# A nanobody against a DUF6950 protein from Labrys

A methionine on a helix is the landmark of this site on the DUF6950 domain-containing protein from Labrys. Around it lie a phenylalanine, small alanines and the hydrophobic side chains of neighbouring strands, with charged residues nearby. All structures and outcomes here were computed, and none was measured in an experiment.

Target sequence: MTRLEGWESALFEALAPHMAAPFAWGASDCFLMAMDAMRAVTGEDPYGEHRGRYKTAAGAMKRIRGKGFRDLEGAMDAICERVIPSLARRGDIVSLMADDGIALGVVVGDGILCKAPAGIQINPLWTALHAWRVG

Starting nanobody: EVQLVESGGGTVQPGGSLRLSCEVSGTDFRIFLMGWDRQAPGKQRELVATILSSGTTYYADSVKGRFAISRDKDKNTVYLEMNNLKPEDTAVYYCDVFALPRTNYVLSRSWGQGTQVTVSS

Predicted starting complex, target first:
Amino acid sequence: MTRLEGWESALFEALAPHMAAPFAWGASDCFLMAMDAMRAVTGEDPYGEHRGRYKTAAGAMKRIRGKGFRDLEGAMDAICERVIPSLARRGDIVSLMADDGIALGVVVGDGILCKAPAGIQINPLWTALHAWRVG
Amino acid sequence: EVQLVESGGGTVQPGGSLRLSCEVSGTDFRIFLMGWDRQAPGKQRELVATILSSGTTYYADSVKGRFAISRDKDKNTVYLEMNNLKPEDTAVYYCDVFALPRTNYVLSRSWGQGTQVTVSS
């Protein structure tokens, strides 16, 4: 997949509602924030069918496993190439350890934007476990 | 660098009202999201209310109908009107701002020093 012209502005327009709204599984969570970022950057939306289709962490994982993936990292491996985390750039997606296990985040400037039940966080880039090149 | 000054905290009786304000200053930033978080003793910081540059607002369920967020369009100032205050609203309230420099897309987030709100008889 290839980045769209104007992707820099589109990325932050897609992230803004997630940054402002309270956490809600199936509406504004780490997976949907990452997928909305990917759609803004590339126009591709490979997991768009899941929006609004689950209400819990367990429901989210059931849908991922129903597609044949072990976890969120497996879902990312199916659509993007891995890069070394220190080489991740703005608009790339990373995994990181959260309280409830592996979560996805979006690289923004010098940090990782994360959406968790406790709210929005910007974590240091060195906290990334794995990274995927978007576009 | 974005600079934040919160004011308006204090001690009030249950059922009382307070108005928090946060004045944002600094060099050459585009402010696209402003809001308020709070942290009660022994609890995690939580979102209270946010306002986008478009004027769209969001609220935590625990404050809907009691709190109102607004901004001054001519200044980078955000307000939180807190009505019908309850003991569980006791916390340090932080102004929370997301900004982009006018010259690039390096996202920055700033919190103020916090203002204490205490609701007790």

Numbering runs sequentially along each chain, without an antibody scheme. Initially, the binder's CDR1 lay against target A16, M19 and A20, and CDR2 covered A16 and A20 through P22. CDR3 stretched from F12 and M19 to R90, V108 and the strand carrying I120 and I122. Each step altered the template, meaning the best design so far, and was compared with it.

## Step 1: T50L/L100V

With T50L/L100V, predicted affinity fell steeply. In CDR2, T50 had touched target A20 and hydrogen-bonded to its backbone, while L100 in CDR3 had rested on target F12. The variant could not be placed reliably. Leucine lacks threonine's hydroxyl and valine has less reach than leucine, so either change could have been responsible.

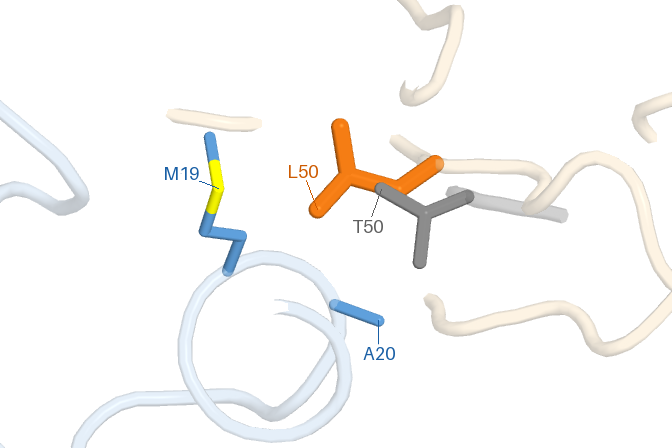
T50L near target M19 and A20, with the old side chain gray, the new one orange and target residues blue. Here and below, any dashes link polar atoms that lie close in one sampled model; the discussion ignores those that don't recur across predictions.

## Step 2: L107Y/R109M

L107Y/R109M was predicted to be severely damaging. Both positions are in CDR3: L107 had nestled among target F12, M19, V108 and I122, and R109 had hydrogen-bonded to the backbone of target I120. No dependable binding mode remained. Tyrosine may have crowded the hydrophobic cluster, and methionine lacks arginine's hydrogen-bond donors, but the effects could not be separated.

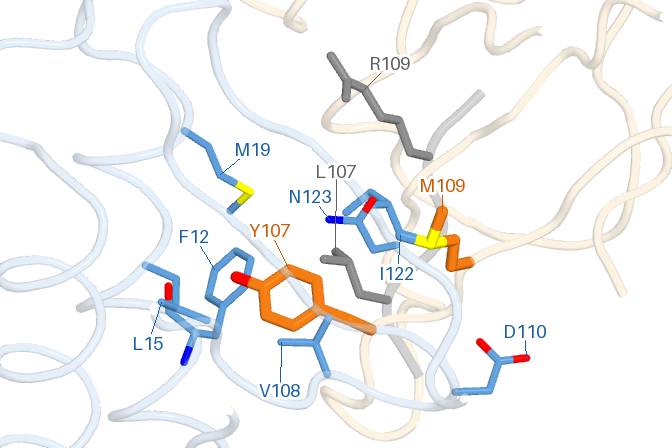
L107Y/R109M with target F12, L15, M19, V108, D110, I122 and N123.

## Step 3: Y58F/R109P

Y58F/R109P gave a far poorer predicted binder. Y58 in CDR2 had covered target A20, A21 and P22, and the variant's position on the target was uncertain. Phenylalanine kept the ring, whereas proline removed the side chain that had reached target I120 and restricted the backbone. Proline was the more drastic change, though its role was not isolated.

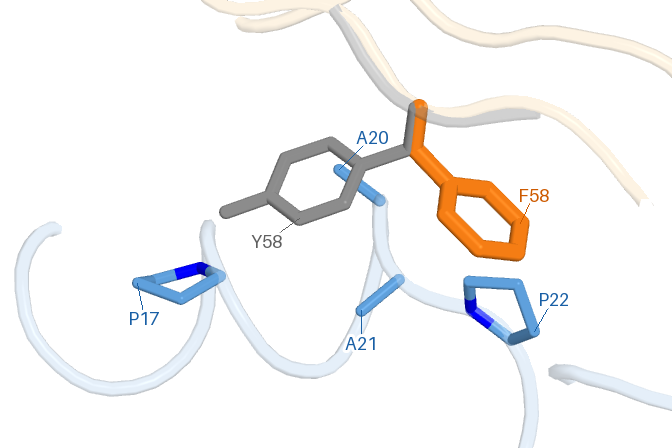
Y58F, laid onto the template's pose, beside target P17, A20, A21 and P22.

## Step 4: Y58F/R109Y

The predicted effect of Y58F/R109Y was strongly negative, again without a trustworthy complex. Tyrosine can donate a hydrogen bond, but its rigid ring may not have reached the target's I120 backbone as arginine did. Loss of the binder's Y58 hydroxyl could also have contributed.

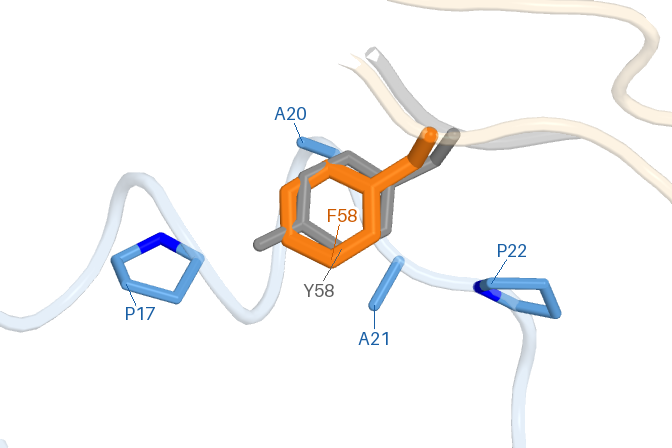
Y58F beside target P17, A20, A21 and P22.

## Step 5: L52T

L52T was predicted to be very harmful. L52 in CDR2 had lain across target A16 and A20, and with threonine the nanobody found no convincing placement. Alanines leave a shallow, nonpolar helix face, which a shorter, more polar side chain probably covered poorly.

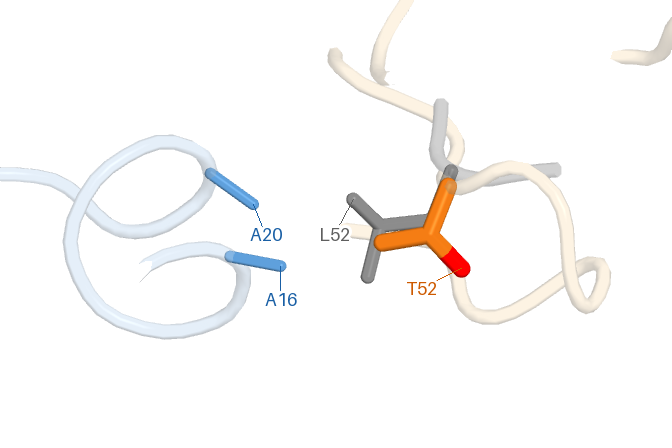
L52T beside target A16 and A20.

## Step 6: F98W

F98W was predicted to be tolerated, with essentially no difference, and was not carried forward. F98 in CDR3 had contacted target M19. Tryptophan kept that contact and extended to L113, I120 and I122. There was apparently room for a larger ring, but touching more of the target brought no predicted gain.

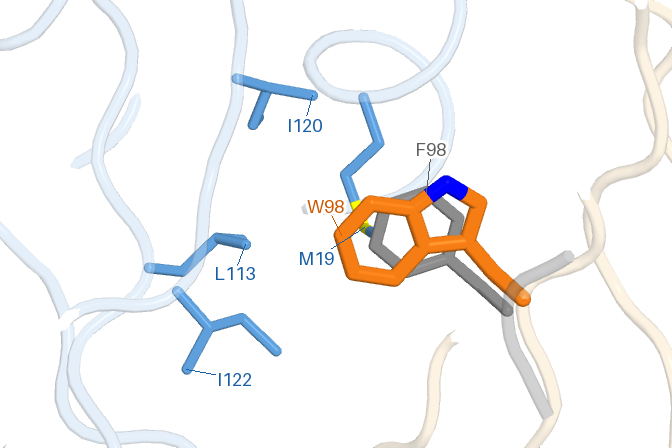
F98W among target M19, L113, I120 and I122.

## Step 7: F32N

F32N made the nanobody a poorer predicted binder. F32 in CDR1 had leaned on target A16 and M19, while asparagine touched F12 instead. Binder L52 gained target P17, and binder Y105 lost F12. A short, neutral amide probably offered little to compensate for the lost hydrophobic cover.

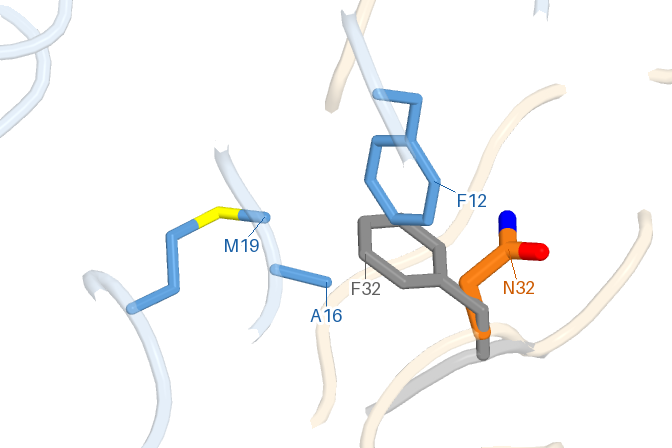
F32N near target F12, A16 and M19.

## Step 8: Y59I

Predicted affinity fell with Y59I. Y59 in CDR2 had only grazed target P22, and isoleucine made no lasting contact. The neighbouring Y58 lost target A20, although binder L107 gained a backbone hydrogen bond with target V108. Y59 may therefore have mattered indirectly, by positioning its neighbour.

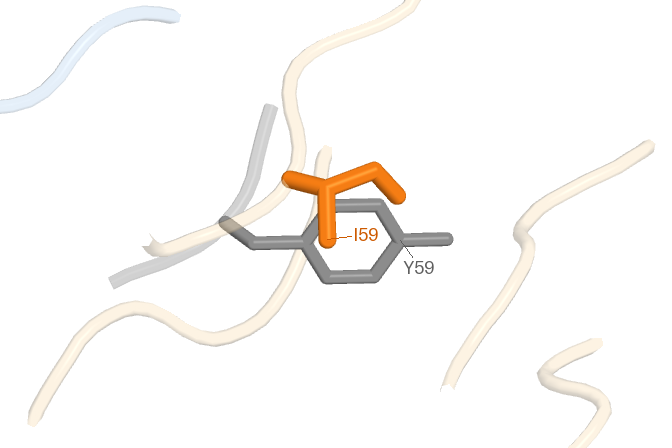
Y59I, with no target residue close enough to be drawn.

## Step 9: Y58R

Y58R was predicted to be highly damaging, and no reliable complex emerged. The tyrosine's partners, target A20, A21 and P22, have small nonpolar side chains. A flat ring plausibly suited them better than a flexible, charged arginine.

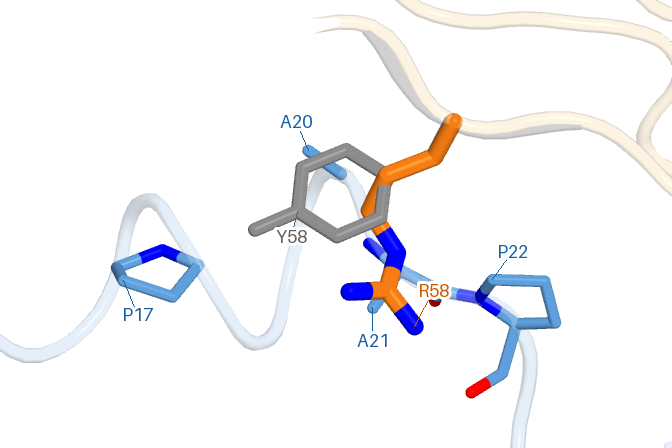
Y58R, laid onto the template's pose, beside target P17, A20, A21 and P22.

## Step 10: F98V

F98V produced a much poorer predicted binder. The ring against target M19 was gone, and the variant had no well-defined placement. Valine is also hydrophobic, so the likely shortfall was in size or aromatic shape.

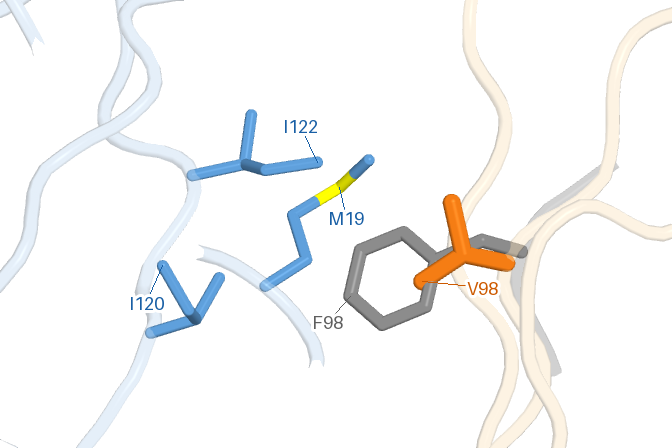
F98V near target M19, I120 and I122.

## Step 11: F98A

For F98A, the predicted effect was sharply negative, with the binding mode again unresolved. A methyl group presumably left empty space beside target M19. Together, the variants at binder position 98 suggested a need for a large ring.

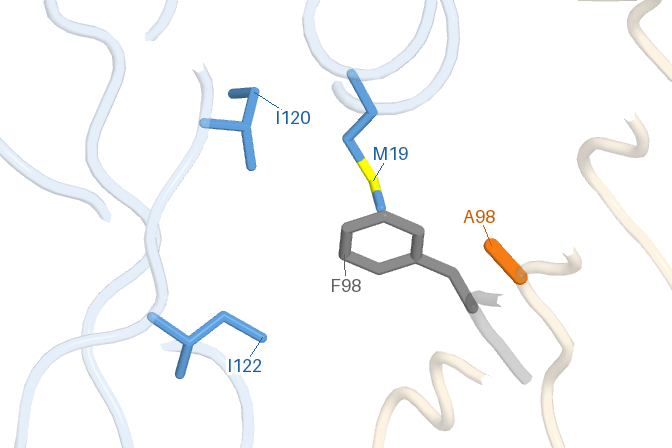
F98A near target M19, I120 and I122.

## Step 12: R109F

R109F lowered predicted affinity greatly, leaving no credible complex. Phenylalanine's side chain cannot hydrogen-bond to the backbone of target I120. Because this change came alone, it implicated R109 directly, and suggested that losing the arginine could also account for steps 2 to 4.

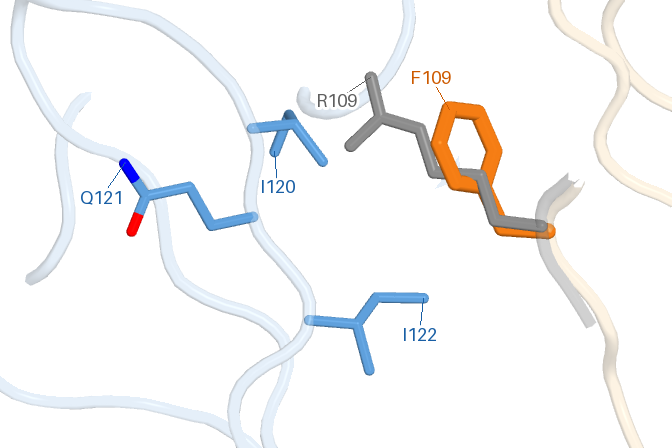
R109F, laid onto the template's pose, beside target I120, Q121 and I122.

## Step 13: F32K

F32K was predicted to be advantageous and became the template. Lysine gave up the ring's contacts with target A16 and M19, but lay against F12 and formed a salt bridge with E13. Asparagine had also touched F12, so lysine's longer hydrocarbon stem or its charge probably made the difference.

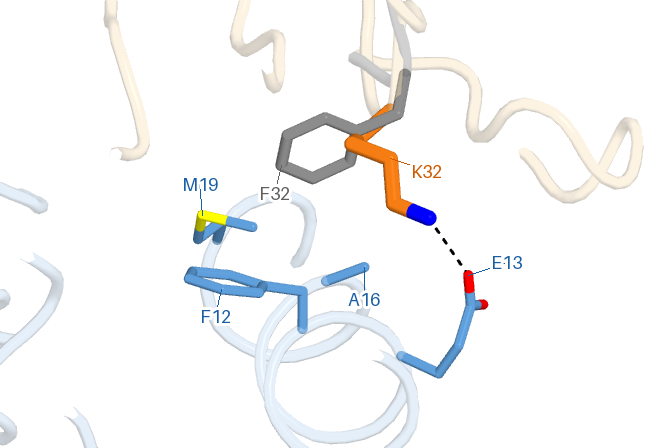
F32K with target F12, E13, A16 and M19.

## Step 14: K32F/T103S

K32F/T103S was predicted to be harmful, so the K32 template stayed. The restored phenylalanine contacted target F12, A16 and M19, but the salt bridge to E13 disappeared. Neither residue at CDR3 position 103 held a steady contact, and binder Y105 gained a hydrogen bond to target S9. Reversing step 13 was the likelier cause, though serine may have contributed.

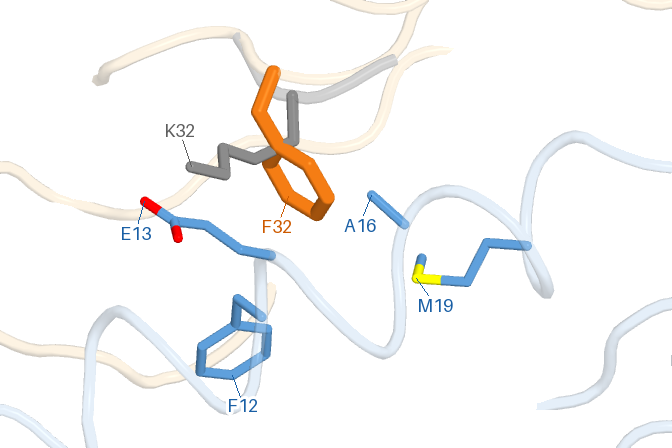
K32F with target F12, E13, A16 and M19.

## Step 15: L33V/Y105L

L33V/Y105L yielded a better predicted binder, and both changes entered the template. In CDR1, valine kept leucine's contacts with target M19 and A20 and added A16. In CDR3, Y105 had touched target E8, S9 and R90; leucine retained only R90, but hydrogen-bonded to it through its own backbone.

Binder L52 also gained target P17, V106 gained G109, and L107 formed a backbone-to-backbone hydrogen bond with V108. Smaller side chains may have let the loops settle closer, though neither change could be credited alone.

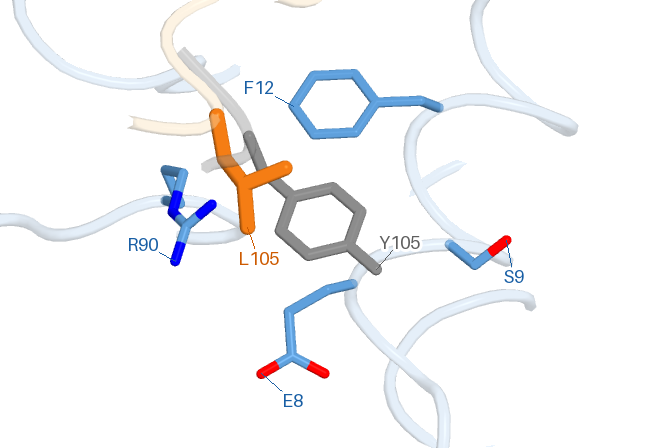
Y105L near target E8, S9, F12 and R90.

## Step 16: L100R

With L100R, predicted affinity dropped markedly. Arginine still touched target F12, as leucine had, but binder L105 lost its hydrogen bond to target R90 and V106 lost G109. A long, charged side chain at this hydrophobic spot may have displaced the adjoining stretch of CDR3.

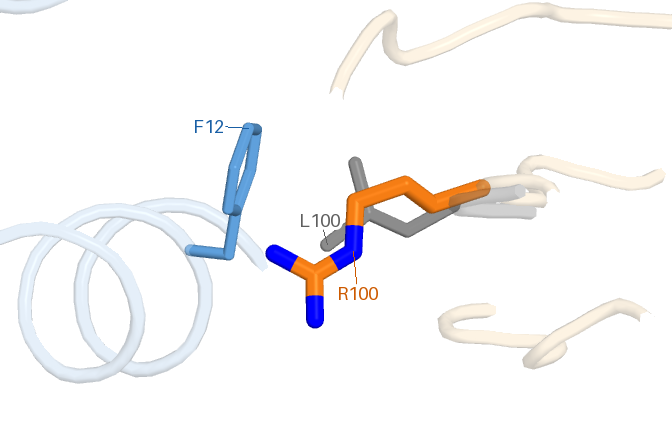
L100R beside target F12.

## Step 17: K32L

K32L was predicted to be helpful and was kept. In this template, lysine's contact had been the salt bridge to target E13; leucine lay against F12 and M19 instead. A charge at position 32 was thus dispensable. Leucine may have fitted more comfortably than the original ring, though contacts alone did not explain that preference.

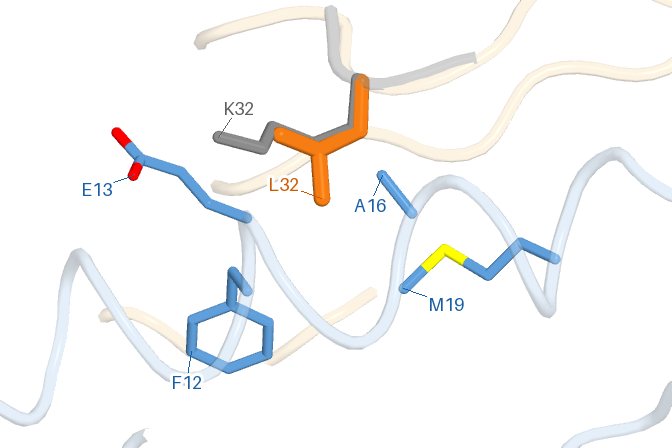
K32L with target F12, E13, A16 and M19.

## What the target wants

The best design came from step 17. It carried F32L/L33V/Y105L relative to the start and was a far better predicted binder, with a confidently modelled interface.

Final nanobody: EVQLVESGGGTVQPGGSLRLSCEVSGTDFRILVMGWDRQAPGKQRELVATILSSGTTYYADSVKGRFAISRDKDKNTVYLEMNNLKPEDTAVYYCDVFALPRTNLVLSRSWGQGTQVTVSS

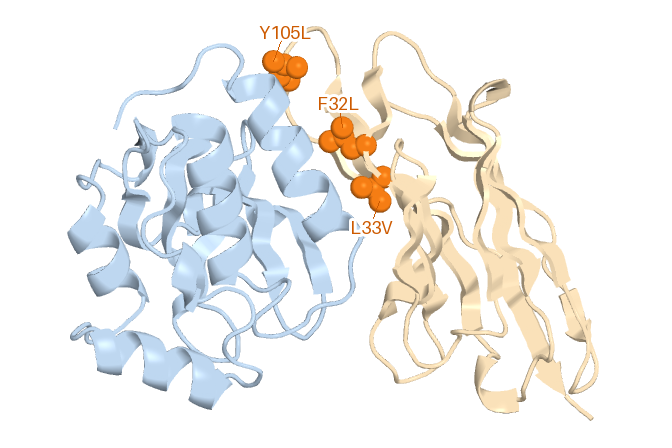
The final complex, with the target pale blue, the binder pale orange and side chains differing from the start as orange spheres.

The predictions favor hydrophobic cover over target F12 and M19, supplied by binder L32, V33, L100 and L107 and a large aromatic residue at 98. Along target A16 to P22, they favor keeping binder L52, the Y58 ring with Y59 beside it, and T50 with its hydrogen bond to A20. Evidence for T50 and L107 came only from paired changes, as did that for V33 and L105.

Polar contacts bordered this core in the final model. Binder R109 bonded to the backbone of target I120, L107 paired with target V108, the backbones of N104 and L105 bonded to target R90, and R30 formed a salt bridge with target E13.

The predictions argue against replacing binder R109, shrinking position 98, placing arginine at 58 or 100, or using threonine at 52, asparagine at 32 or isoleucine at 59. Overall, they favor side chains that fit the nonpolar surface while preserving the hydrogen bonds around it.